Q: The target is the polynucleotide kinase (PNKP) phosphatase domain-containing protein from an uncultured Caudovirales phage.

Target sequence: MSSKNNDFELQQPLHKRNKTVVFDLDGTLADDMKYEKHHKVRHEGFAKEALNVNTNEDIVNKLRKAKTSGNNVVILTARSAHYRDETKKWLHKNEIPYDALVMRPTDNTEKDKKVKRELLEEDILPKFNVDKAYDDKKKNVKMFDKLGIDAKRVK

Starting binder: EREEVLARARRMGADEALEYFRDPRVEEILEEAYRAISRDRNPEDIRAFVRLRRVISLGPRASPEDREEAYEFLLRALERMLQ

This is the structural model for those sequences.
């Protein structure tokens, strides 16, 4: 299992005191993707759509407010790291700041909730004080709630 | 070194220990403690660690009861780390 999918936009010390807000990508920061997800093999149609999908501007504004208020921002997505470059380009193009981008490892074919829980427990919780999360799936919101993290469902 | 951290935390009491763990230089110790208490994937232990980080982040703004509870959990996590 790939253990490191994290990106840091600027080299600044992470402070345990700072709150962290976790954002889902597809259906949360971005509109729903039209192409079916293909986790194991890169799909060119999905890659092109990932570069061009519209933002959910209401949620993006919440992310920007969180960042300017001094929170760490972590993007946690079940989107495959096969599309990391497209995802980073899309985030940059839409001026979406983040402290970490945590994606499904390229060799992972688990269900979305399971991979997100594993990434949260293994890659995020060891390093971040997670205060709030945004996700469009009820299953994922319940997962955060079970771990004591206030989660908002995005419609 | 890890044994010394636990002994130091016990001598400090809740307020001093929780402040000590706000120092980014002790970051790897908290990560190790997390991995020790999360080994069994018990949601209650993970939830308690999430609460611990929140209490550390709040510092004096957290209630004395919350700080004492977090401190007791911190000591258990550090003990688990040494096993």
């Amino acid at each position: 299992m790939s253990s490191k999918n994290n990106d840091f936009e600027l080299q600044q010390p992470l402070h345990k005191r700072n709150k962290t807000v976790v954002f889902d990508l597809d259906g949360t920061l971005a509109d729903d993707m039209k192409y079916e997800k293909h986790h194991k093999v890169r799909h060119e149609g999905f890659a092109k759509e990932a570069l061009n999908v519209n933002t959910n501007e209401d949620i993006v504004n919440k992310l920007r407010k969180a960042k300017t208020s001094g929170n760490n921002v972590v993007i946690l997505t079940a989107r495959s790291a096969h599309y990391r470059d497209e995802t980073k380009k899309w985030l940059h193009k839409n001026e979406i700041p983040y402290d970490a981008l945590v994606m499904r490892p390229t060799d992972n074919t688990e269900k979305d909730k399971k991979v997100k829980r594993e990434l949260l427990e293994e890659d995020i919780l060891p390093k971040f004080n997670v205060d709030k999360a945004y996700d469009d799936k009820k299953k994922n919101v319940k997962m955060f709630d079970k771990l004591g993290i206030d989660a908002k469902r995005v419609k | 070194e890890r044994e010394e951290v636990l002994a130091r935390a016990r001598r400090m009491g809740a307020d001093e220990a929780l402040e000590y763990f706000r120092d980014p230089r002790v970051e790897e110790i908290l990560e190790e403690a997390y991995r020790a208490i999360s080994r069994d994937r018990n949601p209650e232990d993970i939830r308690a660690f999430v609460r611990l980080r929140r209490v550390i982040s709040l510092g004096p703004r957290a209630s004395p009861e919350d700080r004492e509870e977090a401190y007791e959990f911190l000591l258990r996590a550090l003990e688990r780390m040494l096993q």

A: All structures and binding effects here are computed, and only experiments could confirm them.

Q: The binder's Glu27 rests against target Lys16. What does E27D do?

A: Predicted binding is unchanged. Asp27 keeps that contact and forms a salt bridge with the lysine, but the starting design remains the baseline.

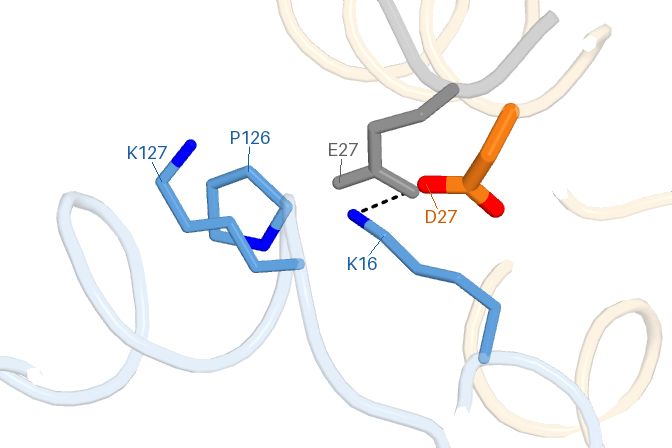
Close-up of E27D near target Lys16, Pro126 and Lys127, with the old side chain gray, the new one orange and target residues blue. These views use one predicted model apiece and draw its polar contacts as dashes; some don't hold up in repeat predictions, and the text doesn't count them.

Q: What about F49W with S57G, in the binder's fourth helix? Phe49 has no lasting target contact, while Ser57 hydrogen-bonds to target Asn129 and the backbone of Arg17.

A: The pair ranks higher and becomes the baseline. Trp49 hydrogen-bonds to the backbone of target Leu125, binder Val50 gains contact with target Ile149, and Gly57 only grazes serine's former partners. Tryptophan offers a ring NH that phenylalanine lacks, and glycine may allow a closer approach, but their contributions cannot be separated.

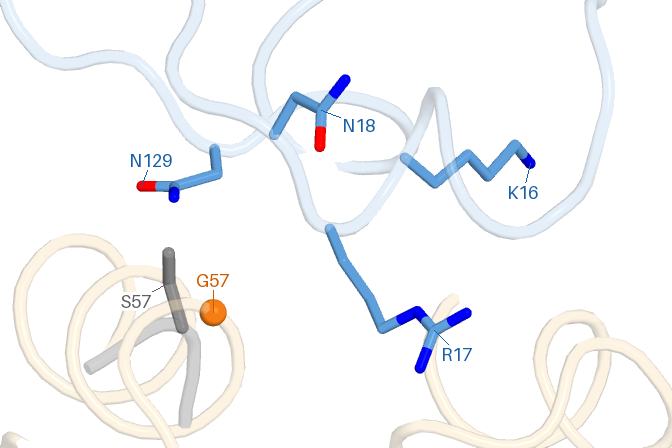
S57G beside target Lys16, Arg17, Asn18 and Asn129.

Q: And E27R with R47M? Binder Glu27 touches target Lys16, and binder Arg47 lies along target Lys146, Leu147 and Gly148, hydrogen-bonding to the Lys146 backbone.

A: Predicted affinity decreases sharply. The binder shifts: its Arg27 finds no stable partner, Met47 keeps only target Leu147, and Val50 leaves target Ile149. Charge repulsion from Lys16 and the lost backbone bond could both contribute.

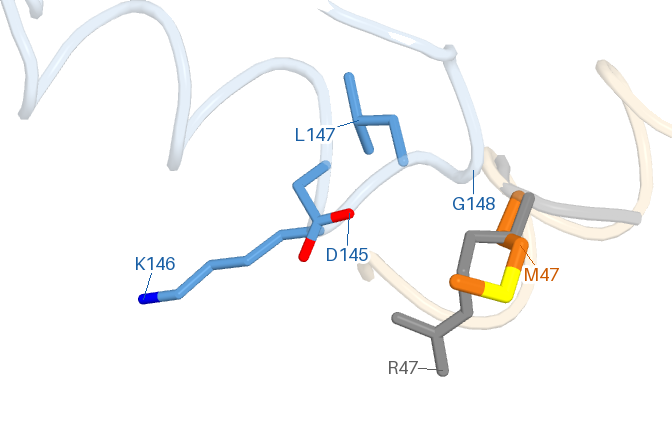
R47M with target Asp145, Lys146, Leu147 and Gly148.

Q: What does E27D do in the baseline carrying Trp49 and Gly57, where Glu27 still leans on target Lys16?

A: Here predicted binding is improved, and the change is kept. Asp27 forms salt bridges with target Lys16 and Arg17. Binder Glu31 also settles against target Lys127, whose backbone gains a hydrogen bond from binder Arg53. The earlier changes may have positioned the shorter acid to reach Arg17, so a neutral change can pay off in another background.

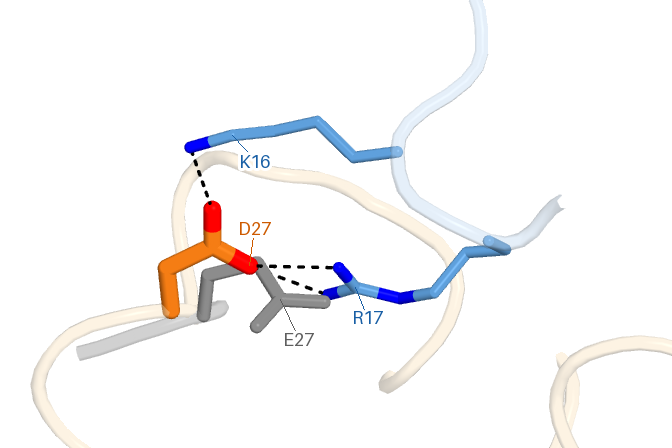
E27D facing target Lys16 and Arg17.

Q: Binder Tyr34 covers target Glu121, Leu125 and Pro126 and hydrogen-bonds to the Glu121 backbone. Binder Val50 sits against target Leu125 and Ile149. How do Y34I and V50L fare together?

A: They rank far worse, and the binder cannot be placed reliably. Isoleucine lacks tyrosine's ring and hydroxyl, and leucine may crowd valine's space, so either could disturb the fit around Leu125.

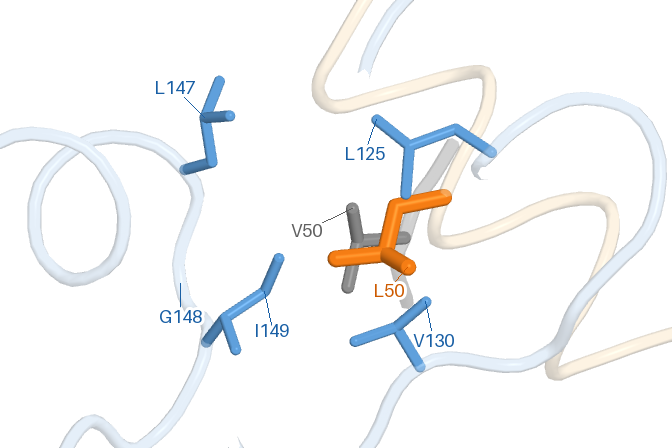
V50L among target Leu125, Val130, Leu147, Gly148 and Ile149.

Q: Binder Arg53 hydrogen-bonds to the target backbone from Leu125 to Lys127 and touches Asn129, close to the like charge of Arg17. What follows from R53Q?

A: The ranking holds level, so the baseline stays. Gln53 retains only the Asn129 contact, while binder Glu31 gains a salt bridge with target Lys16. That gain and relief from repulsion may offset the lost hydrogen bonds.

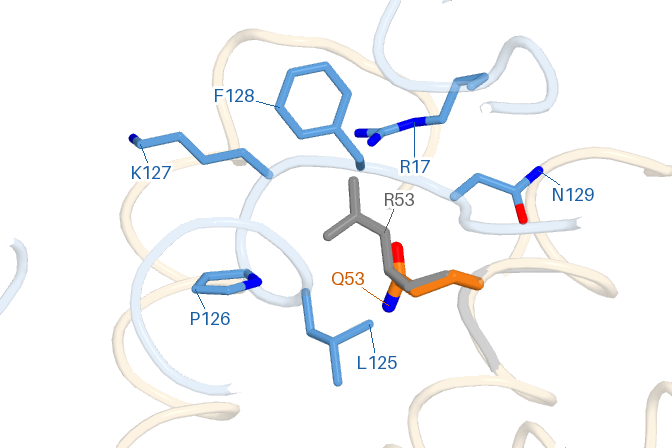
R53Q near target Arg17 and the stretch from Leu125 to Asn129.

Q: Binder Gly57 just brushes target Arg17 and Asn129. What happens with G57D?

A: The variant ranks much lower. Asp57 makes no salt bridge, despite nearby target Arg17 and Lys19. Binder Arg35 gains contact with target Pro126, but binder Trp49 and Arg53 lose backbone bonds to target Leu125 and Pro126, and Arg47 no longer lies against target Lys146. There may be too little room for aspartate without displacing the helix.

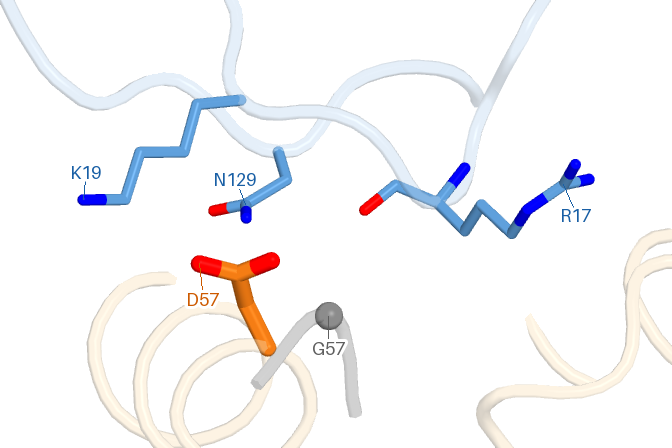
G57D near target Arg17, Lys19 and Asn129.

Q: Consider D27P with R54K. Binder Asp27 pairs with target Lys16 and Arg17, and binder Arg54 hydrogen-bonds to the backbone of target Val130.

A: Predicted binding is greatly reduced. Pro27 hardly reaches Lys16, and Lys54 bonds to the backbone of target Gly148 instead. Losing the salt bridges is a plausible cause, and proline may also strain its helix, though the lysine could share the blame.

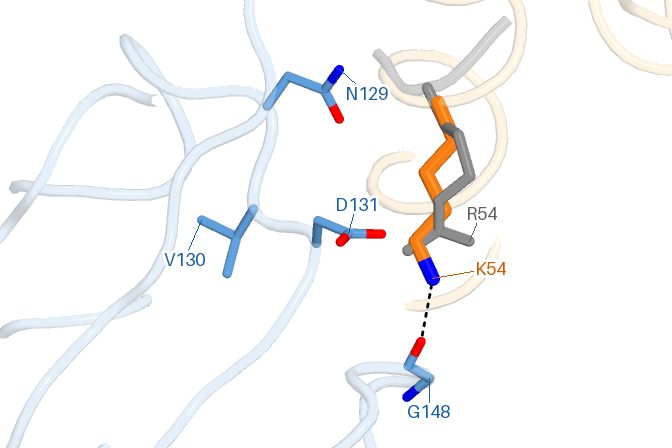
R54K with target Asn129, Val130, Asp131 and Gly148.

Q: Arg11, in the binder's first helix, makes no consistent target contact. What does R11S do?

A: It ranks about the same and is not kept. Ser11 is also away from the interface, which probably explains the indifference, although binder Glu31 no longer presses against target Lys127.

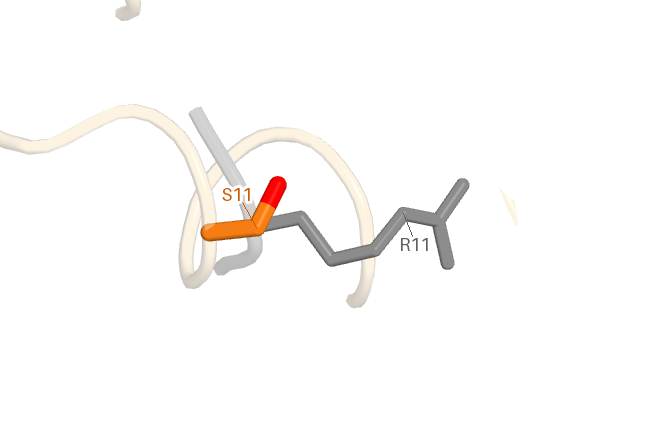
R11S, with no target residue close enough to be drawn.

Q: And P43L? Pro43, in the binder's fourth helix, also lacks a regular target partner.

A: Predicted affinity stays level, leaving the baseline in place. Leu43 reaches target Lys146 and Leu147, and binder Glu31 gains a salt bridge with target Lys16. The new contacts may be too peripheral to count for much.

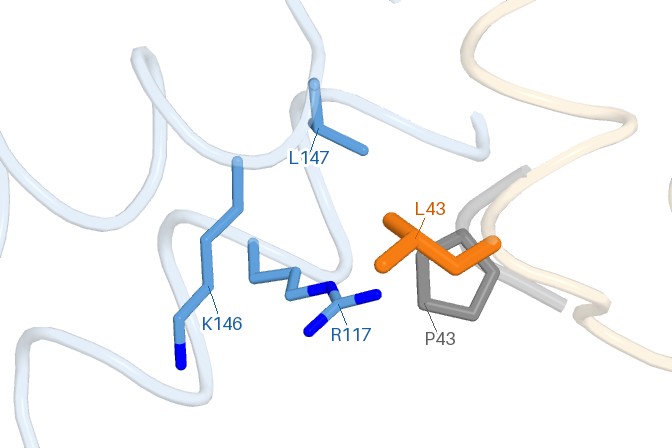
P43L near target Arg117, Lys146 and Leu147.

Q: What about D23Y, D27N, R47D and V50E together? The backbone of binder Asp23 bonds to target Arg17, and Asp27 pairs with target Lys16 and Arg17. Binder Arg47 spans target Lys146 to Gly148, and Val50 meets target Leu125 and Ile149.

A: This combination ranks far lower, with no dependable binding arrangement. It removes acids near a positive patch, replaces a long backbone-bonding side chain, and puts a charge against hydrophobic residues. Any of these could be responsible.

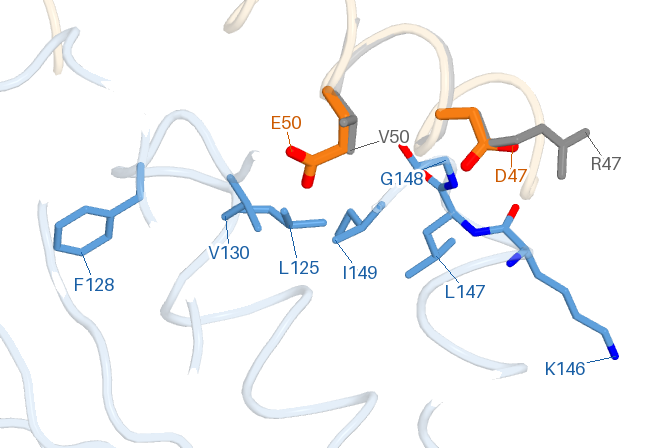
V50E and R47D laid onto the baseline's pose, near target Leu125, Lys146, Leu147 and Ile149.

Q: Phe21, in the binder's second helix, hydrogen-bonds through its backbone to target Arg17. How does F21E compare?

A: Predicted affinity decreases. Glu21 loses that bond and only skims Arg17, forming no salt bridge. A hydrophobic side chain may help hold this part of the binder's backbone in position.

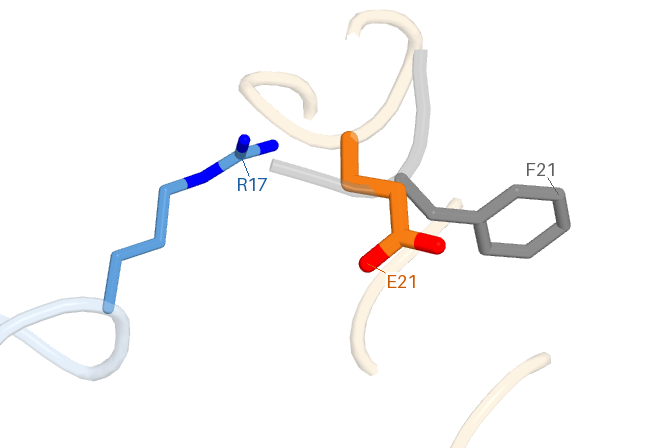
F21E beside target Arg17.

Q: Take R22E, E31D, Y34F and R53N. The backbone of binder Arg22 bonds to target Arg17, and Glu31 touches target Pro126 and forms a salt bridge with Lys127. Binder Tyr34 and Arg53 bond to the target backbone at Glu121 and from Leu125 to Lys127, respectively.

A: Together they rank much worse. Glu22 gains bonds to target His15, Lys16 and Arg17, but Asp31 loses its salt bridge, and Phe34 loses both the hydrogen bond and contact with target Leu125. Asn53 touches target Lys16 and Asn129, keeping a backbone bond only to Leu125. Gains at the edge apparently cannot cover losses at the center.

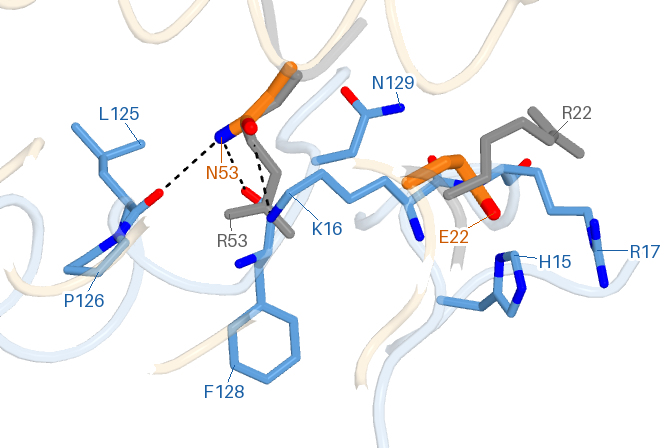
R53N and R22E near target His15, Lys16, Arg17, Leu125 and Asn129.

Q: What of F21M, P43L, R53Q and I56L? In the binder, Phe21 has its backbone bond to target Arg17, Pro43 has no partner, Arg53 bonds to the target backbone around Pro126, and Ile56 scarcely meets Arg17.

A: Predicted affinity increases, and all four enter the baseline. Met21 preserves the backbone bond, Leu43 touches target Lys146, and Leu56 rests on Arg17. Gln53 hydrogen-bonds to Arg17 and the Leu125 backbone. Binder Trp49 also settles onto target Leu125, and Glu31 pairs with target Lys16. A better fit around Arg17 may explain the gain, but P43L and R53Q were each neutral alone, and the other two are not isolated.

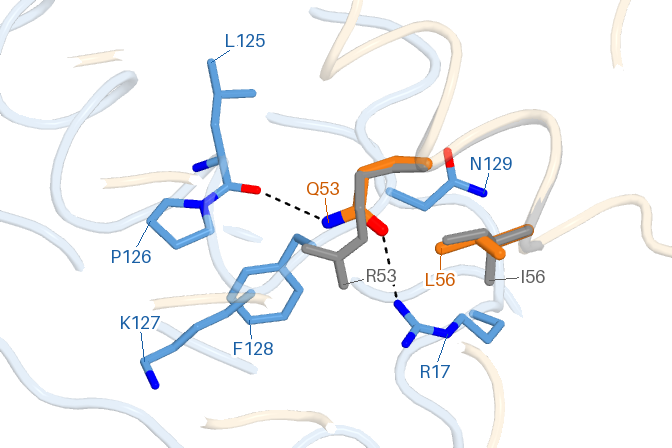
R53Q and I56L with target Arg17 and Leu125 through Asn129.

Q: Binder Arg35 hydrogen-bonds to the backbone of target Glu122. What does R35Y do?

A: Predicted binding is unchanged, and the baseline keeps arginine. Tyr35 makes the same bond and adds contact with target Pro126, while binder Gln53 loses its bond to target Leu125. A long hydrogen-bond donor seems sufficient here, charged or not.

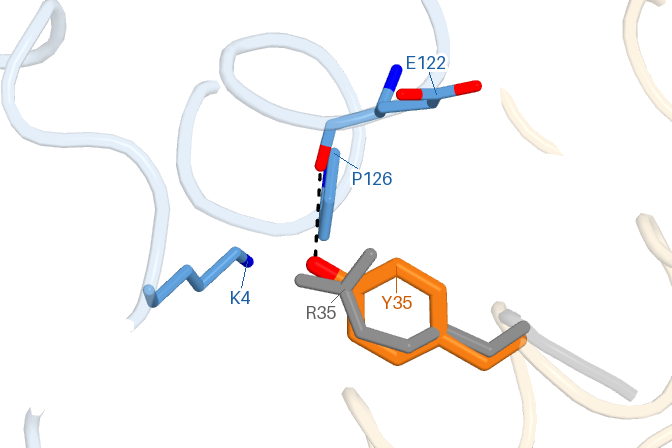
R35Y near target Lys4, Glu122 and Pro126.

Q: And R41Q with G57A? Arg41, in a binder loop, forms salt bridges with target Glu121 and Glu122 near Arg117, while binder Gly57 lies lightly against target Arg17 and Asn129.

A: Predicted binding is strongly reduced. Gln41 loses the salt bridges, Ala57 adds no firm contact, and binder Gln53 releases the backbone of target Leu125. The missing charge is a likely cause, but even a methyl group at position 57 may contribute.

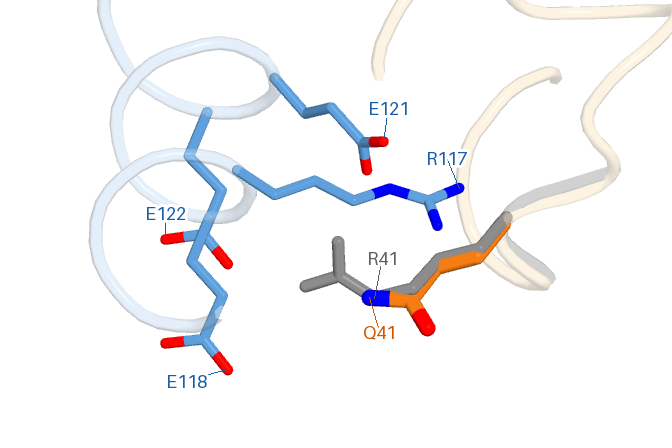
R41Q facing target Arg117, Glu118, Glu121 and Glu122.

Q: How about R35M, R41M, Q53F and G57K? Binder Arg35 and Arg41 engage target Glu122, with Arg41 also reaching Glu121. Binder Gln53 bonds to target Arg17 and Leu125, and Gly57 sits near target Arg17 and Asn129.

A: The variant falls far down the ranking, and its position on the target is uncertain. Methionine and phenylalanine cannot replace those polar bonds, and lysine brings bulk and positive charge near Arg17. The individual costs are unknown.

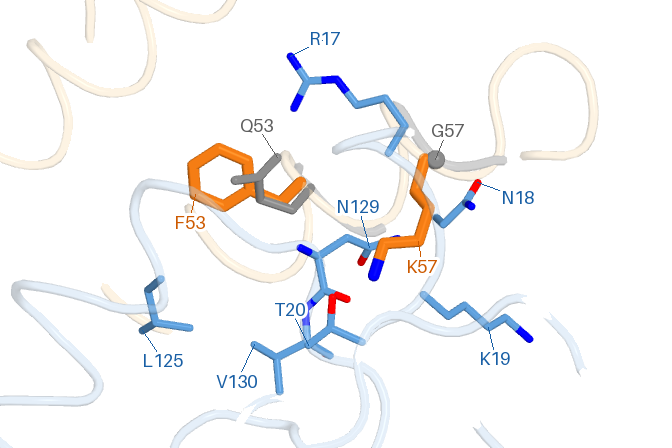
Q53F and G57K laid onto the baseline's pose, near target Arg17, Lys19, Leu125 and Asn129.

Q: Binder Arg22 now makes only glancing contact with target Arg17, and Tyr34 still covers target Glu121, Leu125 and Pro126. What do R22W and Y34W do?

A: They rank lower. Trp22 lies against target His15 and Arg17, and Trp34 reproduces tyrosine's contacts. However, binder Arg35 and Arg41 lose their bonds to target Glu122, and Trp49 no longer rests on target Leu125. The larger rings may push neighboring contacts apart.

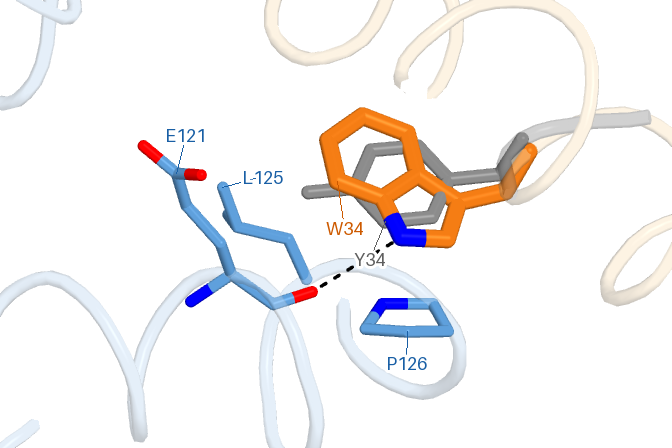
Y34W against target Glu121, Leu125 and Pro126.

Q: What happens with E31D, R35I, I46R and L56K? Binder Glu31 pairs with target Lys16 and Lys127, and Arg35 bonds to target Glu122. Binder Ile46 touches target Glu121 and Leu147, and Leu56 touches target Arg17.

A: Predicted affinity drops steeply, and no trustworthy complex emerges. Aspartate may be too short, isoleucine's side chain cannot hydrogen-bond, and the new positive charges sit beside hydrophobic Leu147 and positive Arg17. No single cause can be picked out.

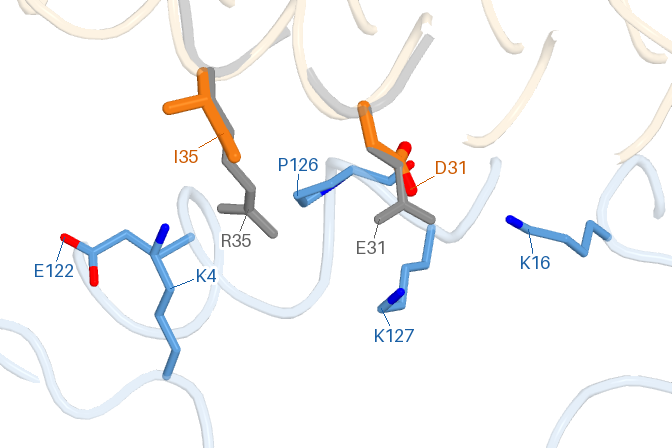
E31D and R35I laid onto the baseline's pose, near target Lys4, Lys16, Glu122, Pro126 and Lys127.

Q: Which design is best overall?

A: The one carrying F21M, E27D, P43L, F49W, R53Q, I56L and S57G. It ranks far higher than the start, with a confidently predicted interface.

Final binder: EREEVLARARRMGADEALEYMRDPRVDEILEEAYRAISRDRNLEDIRAWVRLQRVLGLGPRASPEDREEAYEFLLRALERMLQ

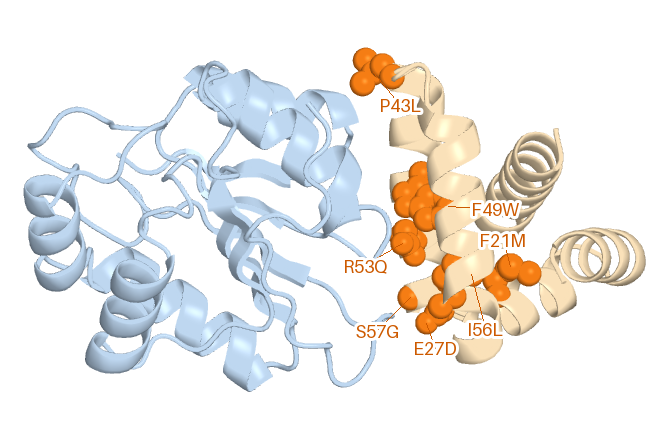
The final complex, with the target pale blue, the binder pale orange and side chains that differ from the start as orange spheres.

Q: What does this target want from a binder?

A: The predictions favor a snug hydrophobic center, with binder Tyr34, Ile46, Trp49 and Val50 covering target Leu125, Pro126, Leu147 and Ile149. Hydrogen bonds to the target backbone surround it, from binder Tyr34, Arg47, Trp49, Gln53, Arg54 and an arginine or tyrosine at 35.

They also favor matched charges: binder Asp27 and Glu31 facing target Lys16, Arg17 and Lys127, and binder Arg41 facing target Glu121 and Glu122. Around target Arg17, the preferred binder residues are a hydrophobic one at 21, neutral Gln53, Leu56 and Gly57. Binder positions 11 and 43 appear tolerant.

The predictions argue against acids at binder positions 21 and 57. Less certainly, because these changes come in groups, they discourage replacing Tyr34, putting charges at 46 or 50, shortening Glu31, removing the charge at 27 or 41, and adding positive charge near target Lys16 and Arg17.